Client: Which residue stands out at this site on the DUF3788 family protein from Blautia?

Consultant: A helical leucine. The starting nanobody surrounds its side chain and hydrogen bonds to its backbone. The structures here are models, so every effect on binding is a prediction, not a measurement.

Client: These are my sequences.

Target: MQVYFITLVVIGRKEMREAELLIPLCSDYVQTVFKNTKVGNGQKWLMIEGRDREILQDVFSLLQLRIGK

Starting nanobody: EVQLVESGGGLVQPGGSLRLSCAASGRTSGIYKMGWFRQAPGKGRELVASINPRSGSTYYPDSVEGRFTISRDNAKRMVYLQMNSLRAEDTAVYYCAALRQDRGGYTSMYWGQGTQVTVSS

This is the structural model for those sequences.
Amino acid sequence: MQVYFITLVVIGRKEMREAELLIPLCSDYVQTVFKNTKVGNGQKWLMIEGRDREILQDVFSLLQLRIGK
Amino acid sequence: EVQLVESGGGLVQPGGSLRLSCAASGRTSGIYKMGWFRQAPGKGRELVASINPRSGSTYYPDSVEGRFTISRDNAKRMVYLQMNSLRAEDTAVYYCAALRQDRGGYTSMYWGQGTQVTVSS
């Protein structure tokens, strides 16, 4: 049985351009979540399951887009 | 802190091949993904290949799969893009990119200066 948690990553209008360059370098799973998440009120609300180290690296990279602004 | 330098671009006929190189220097420990993007005139940058340098796992979009191959030489800190069966639509500036993450999870994205590839008769 796998044990993981779900992280909510919000990509806003200000971060979207940078996210669109970063996402293609992320794992297939994270790319799929980004593609399948609809824009609501100018934002994407990505629900990402932290299943392994690569996905967690992706989560950290995306989270810092808002923090570093 | 990380420098990426591309080389190998040029003019080539349709159906031809080119090999691009990307040399990484500086604080390269912590790089966990590298890739090649391209940008055609009037368009945004799009990924054409990526590699996890630790595992060797690669990814290609449908537009280049079967024609482009990304590879690595970790000892030389090099990543290569072999481009075969080139088409006019492959004409673009090609950029090397790298993701580096420190122990605290801080992620930096680095870009090279780009190298022009022109496919024309």

How do they meet?

Consultant: Numbering runs sequentially along each chain, without an antibody scheme. The leucine is target L25. With neighbouring L21, L22 and P24, it forms a greasy patch covered by the binder's framework residues F37, L47 and W111 and by L99 in CDR3. Binder K33 makes that backbone hydrogen bond and a salt bridge to target E54. Along another helical stretch, binder Y32 and Q101 meet target Q57, while binder Y106 and T107 reach target Q64 and S61.

Client: Is K33→R in the binder's CDR1 harmful or helpful?

Consultant: Neither, the predictions suggest. Arginine keeps the lysine's contacts with target L25 and its salt bridge to E54, while resting against E54 and adding a bridge to D58. Either long, positive side chain seems to suit this acidic spot, and exposed salt bridges often add little. The starting design remains the parent, our best so far.

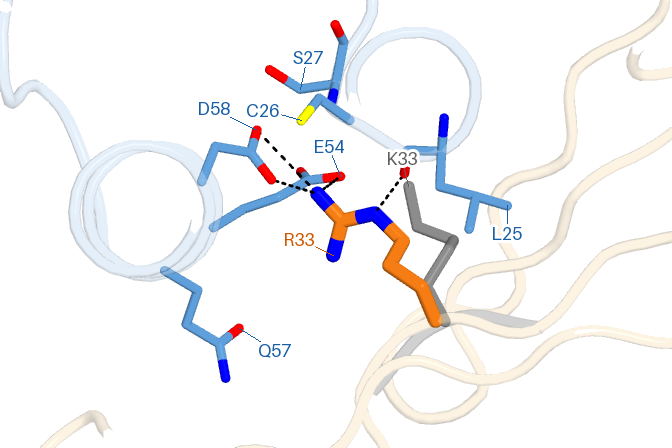
K33→R is shown near target L25, E54 and D58, with the old side chain gray, the new one orange and target residues blue. Each close-up shows one of several predicted models, with close polar atoms joined by dashes; the description keeps to bonds found in a majority of the models.

Client: Would the Y59→L variant bind the target more weakly than the parent, or more strongly?

Consultant: More strongly, by prediction. In CDR2, the tyrosine only grazes target Q31, whereas leucine settles against target D28. Leucine cannot pair with that charge, so I infer a better fit of shape. This variant becomes the parent.

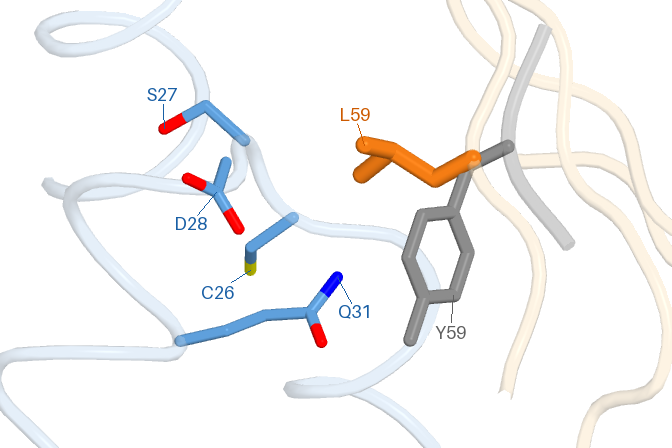
Y59→L is shown with target C26, S27, D28 and Q31.

Client: Suppose Y106→R is present in CDR3. Does the nanobody become a poorer binder?

Consultant: Yes, a poorer one in the model. The parent's tyrosine just brushes target Q64. Arginine lies closer against it, and the backbone of binder G105 gains a hydrogen bond to Q64. However, binder Q101 loses its bond to the backbone of target Q57, which may outweigh those gains. We keep the parent.

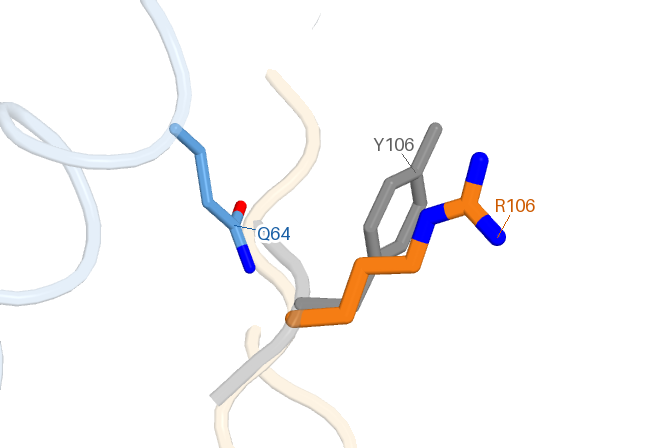
Y106→R is shown beside target Q64.

Client: Does N52→P in CDR2 hurt or help?

Consultant: It is predicted to hurt badly. Asparagine makes glancing contact with target E54, proline makes no lasting contact, and binder L59 comes away from target D28. Proline restricts the backbone and removes its amide hydrogen, so it may distort the loop.

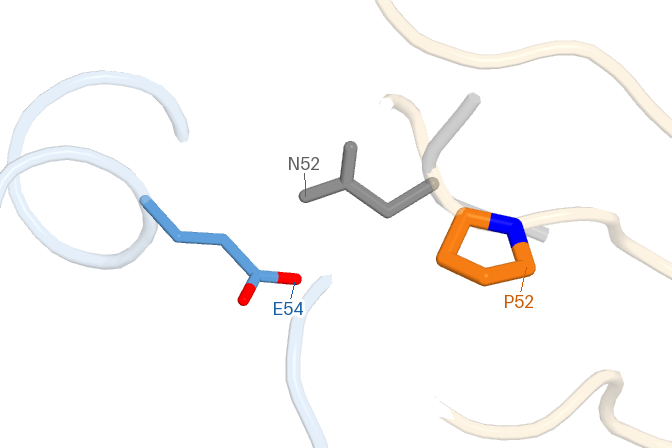
N52→P is shown beside target E54.

Client: Would R54→K + G105→S bind more weakly or more strongly?

Consultant: Much more weakly, the model suggests. In CDR2, binder R54 sits near the like charge of target R53, and lysine has no persistent contact. In CDR3, serine leans on target F60, which glycine only skims. Meanwhile, binder L59 leaves target D28, and binder Q101 loses its bond to the Q57 backbone. Neither mutation can be blamed individually.

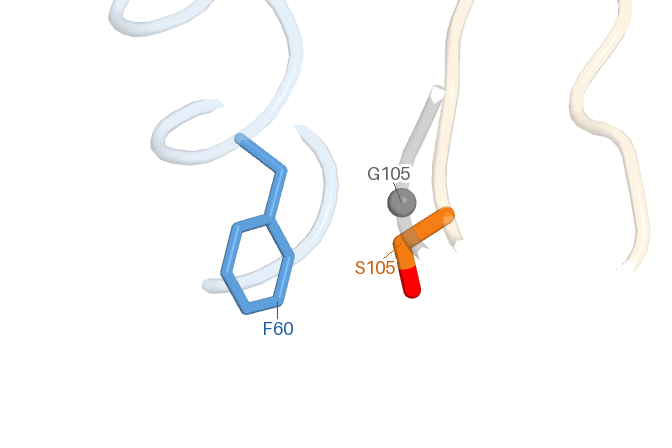
G105→S, one mutation of the pair, is shown beside target F60.

Client: Suppose CDR2 carries S50→T. Is that a poorer binder?

Consultant: Yes, a far poorer one is predicted. Serine lightly touches target P24 and L25. Threonine presses against L25, and binder M109 joins it there. These added contacts don't explain the loss, though the extra methyl group might crowd a tight space.

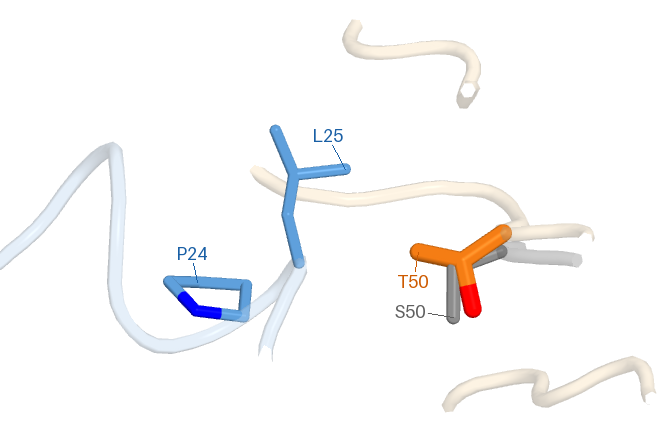
S50→T is shown with target P24 and L25.

Client: Is Y32→F + T107→A harmful or helpful?

Consultant: Very harmful, as modelled. Each mutation removes a hydroxyl. In CDR1, phenylalanine still lies against target Q57. In CDR3, alanine still meets target S61, but the backbone hydrogen bond from position 107 to target Q64 disappears. Binder L59 loses D28, and binder Q101 loses its bond to the Q57 backbone. New contacts from binder Y106 to target I67, and binder M109 to target L22 and L25, evidently don't compensate. The pair doesn't reveal which hydroxyl matters.

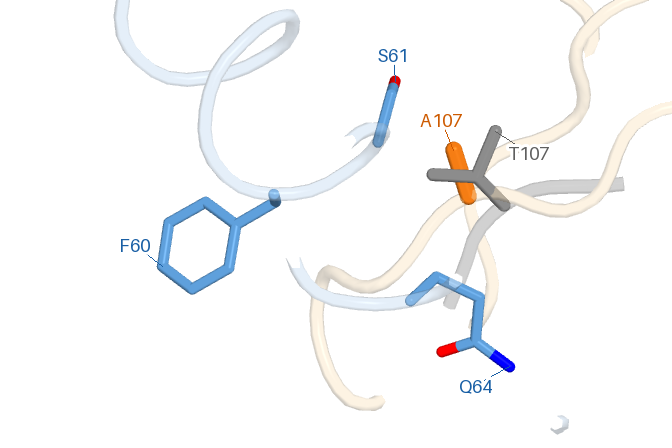
T107→A, one mutation of the pair, is shown with target F60, S61 and Q64.

Client: Would Y32→L alone bind more weakly than the parent, or more strongly?

Consultant: The prediction is far weaker. Leucine hardly reaches target Q57, where tyrosine lays its broad ring. Binder T107 gains hydrogen bonds to target S61 and Q64, and binder M109 meets target L21. But binder L59 loses D28, L99 loses L25, and Q101 loses its bond to the Q57 backbone. I infer that tyrosine helps seat the whole interface.

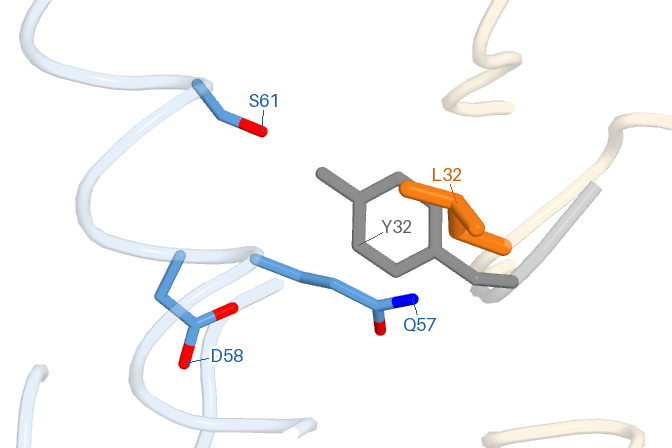
Y32→L is shown with target Q57, D58 and S61.

Client: Suppose we have R54→M + L59→Y. Does binding suffer?

Consultant: Yes, it is expected to. Methionine removes the positive charge near target R53 but finds no stable contact. The restored tyrosine only skims target P24, D28 and Q31, giving up leucine's snug fit against D28. That reversal could account for the decline, given the earlier comparison at position 59, so methionine's own effect stays unknown.

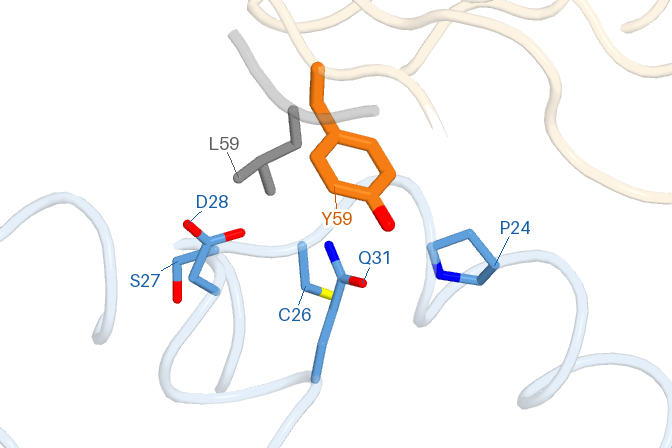
L59→Y, one mutation of the pair, is shown with target P24, D28 and Q31.

Client: Is T107→E damaging or useful?

Consultant: Severely damaging, by prediction. Threonine rests against target S61 while its backbone bonds to Q64. With glutamate, the model cannot place the binder reliably, so there are no new contacts to interpret. A longer, charged side chain may be hard to accommodate so close to the helix.

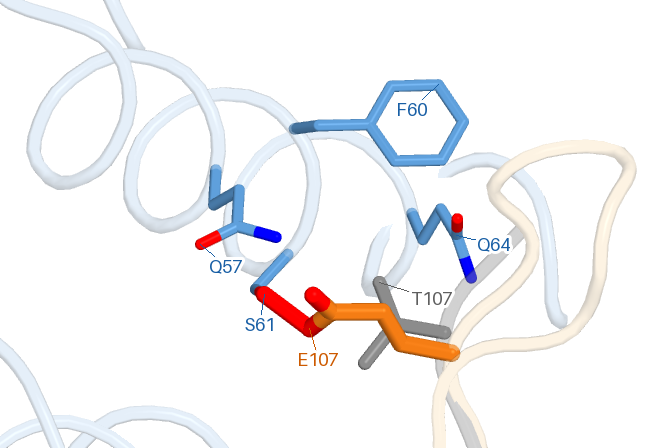
T107→E is shown with target Q57, F60, S61 and Q64.

Client: Would N52→S weaken binding or strengthen it?

Consultant: Weaken it, in the model. Both asparagine and serine just brush target E54, so the contacts don't explain the difference. Since proline also fares poorly, asparagine may be supporting the shape of CDR2.

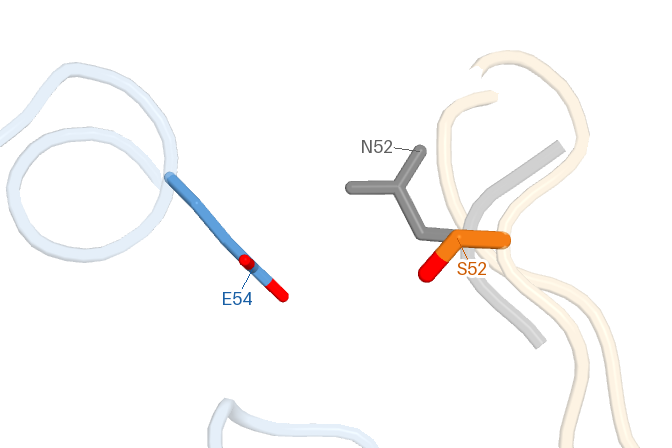
N52→S is shown beside target E54.

Client: Suppose G105→Y + Y106→R are present. Is this a poorer binder?

Consultant: No, a better one is predicted. Glycine offers almost nothing to target F60 and Q64, whereas tyrosine sets its ring against F60. Position 106 only grazes Q64, before and after. Because Y106→R alone does worse on this same parent, the gain probably comes from Y105, whose ring suits an aromatic neighbour, though it could depend on the pairing. Both mutations enter the new parent.

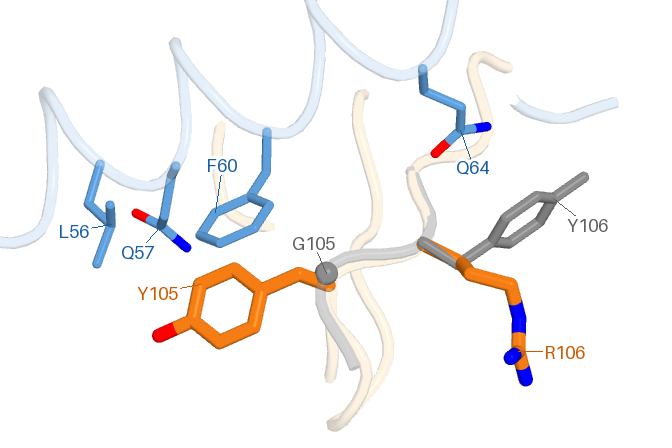
G105→Y + Y106→R is shown with target L56, Q57, F60 and Q64.

Client: Is Y32→Q harmful or helpful?

Consultant: Very harmful, the predictions say. Tyrosine covers target Q57, while the glutamine variant yields no trustworthy binding arrangement. Glutamine can hydrogen bond, but polarity alone seems no more able to replace tyrosine than leucine's greasy bulk is.

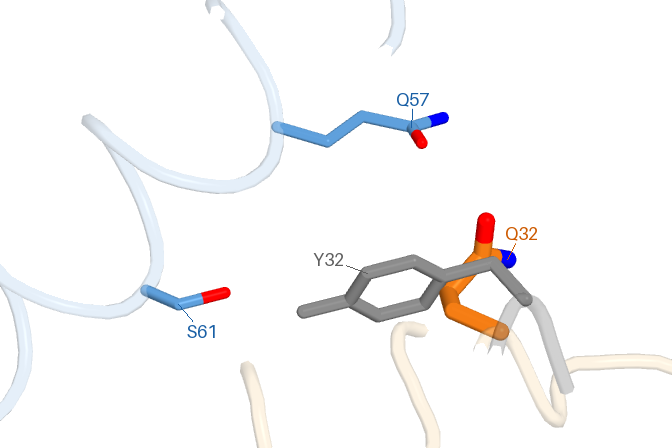
Y32→Q is shown with target Q57 and S61.

Client: Would N52→S + L59→T bind more weakly or more strongly?

Consultant: More weakly, as computed. Serine loses asparagine's faint touch on target E54, and the shorter threonine fails to hold leucine's contact with D28. Binder Q101 also loses its bond to the Q57 backbone. N52→S alone is unfavorable on the previous parent, so threonine's share is uncertain.

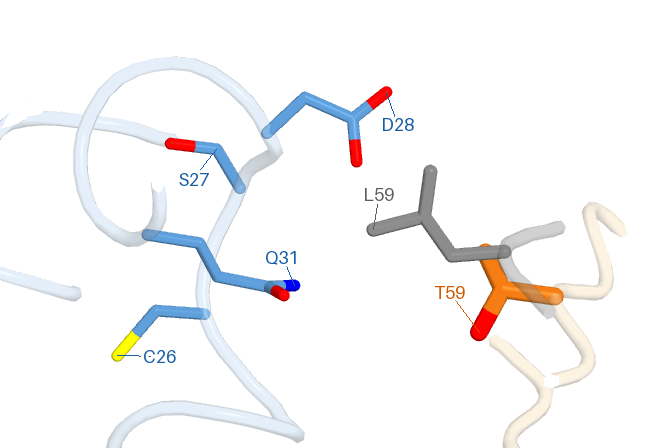
L59→T, one mutation of the pair, is shown with target C26, S27, D28 and Q31.

Client: Suppose R106→K is present. Does the binder get poorer?

Consultant: No, it is predicted to be about as good as before. Both positive side chains only skim target Q64, so arginine's particular shape seems unimportant here. The parent keeps R106.

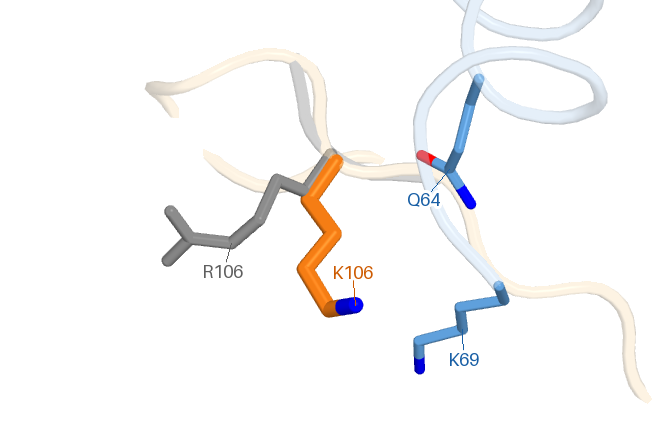
R106→K is shown with target Q64 and K69.

Client: Is M34→W in CDR1 harmful or helpful?

Consultant: Helpful, according to the model. Methionine and tryptophan both have only marginal contact with target L25, so the interface doesn't explain the gain. This position usually points into a nanobody's core, where a larger ring might steady the loop bearing Y32 and K33. This variant becomes the parent.

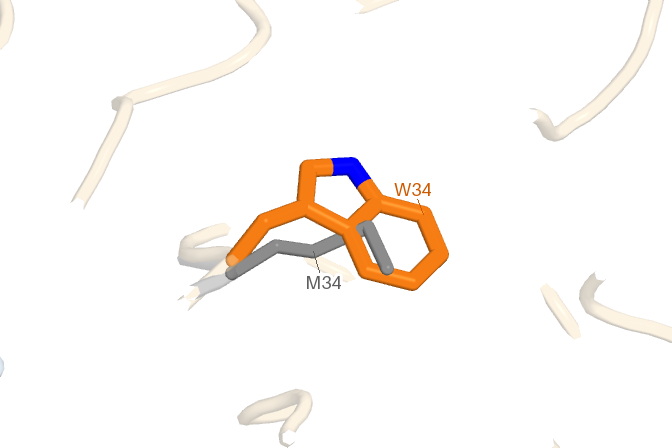
M34→W is shown with no target residue close enough to be drawn.

Client: Which design comes out best overall?

Consultant: That one, carrying M34→W + Y59→L + G105→Y + Y106→R. Its interface is modelled with confidence, and its predicted binding is far better than the starting nanobody's.

Final nanobody: EVQLVESGGGLVQPGGSLRLSCAASGRTSGIYKWGWFRQAPGKGRELVASINPRSGSTLYPDSVEGRFTISRDNAKRMVYLQMNSLRAEDTAVYYCAALRQDRGYRTSMYWGQGTQVTVSS

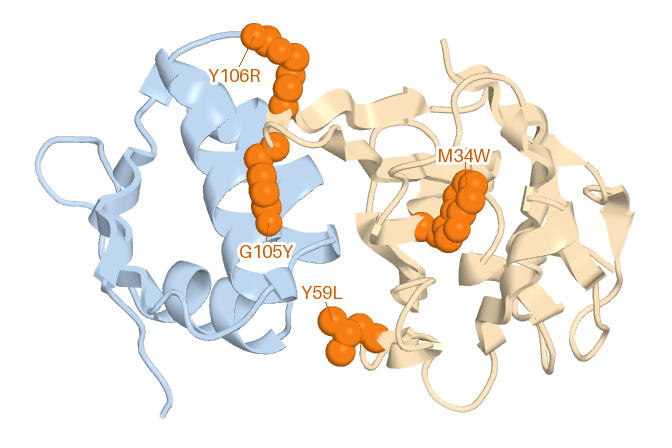
The whole final complex shows the target in pale blue and the binder in pale orange, with side chains that differ from the start as orange spheres.

Client: What does this target want from a binder?

Consultant: The predictions favor hydrophobic cover over target L21, L22, P24 and L25, supplied by binder F37, L47, L99 and W111, though these go unvaried. They favor a long, positive side chain at binder 33 to reach the L25 backbone and E54, and leucine at 59 against target D28.

Along the other helical stretch, they favor binder Y32 and Q101 on target Q57, and compact T107 by S61 and Q64. Binder Y105 adds a ring against target L56, Q57 and F60, with arginine or lysine beside it at 106. Within the binder, tryptophan is preferred at 34, serine at 50 and asparagine at 52.

They argue against leucine or glutamine at 32, threonine at 50, proline or serine at 52, and glutamate at 107. Be wary, too, of new contacts that come at the cost of L59's fit against D28 or Q101's bond to the Q57 backbone, since those losses recur in variants predicted to bind more weakly.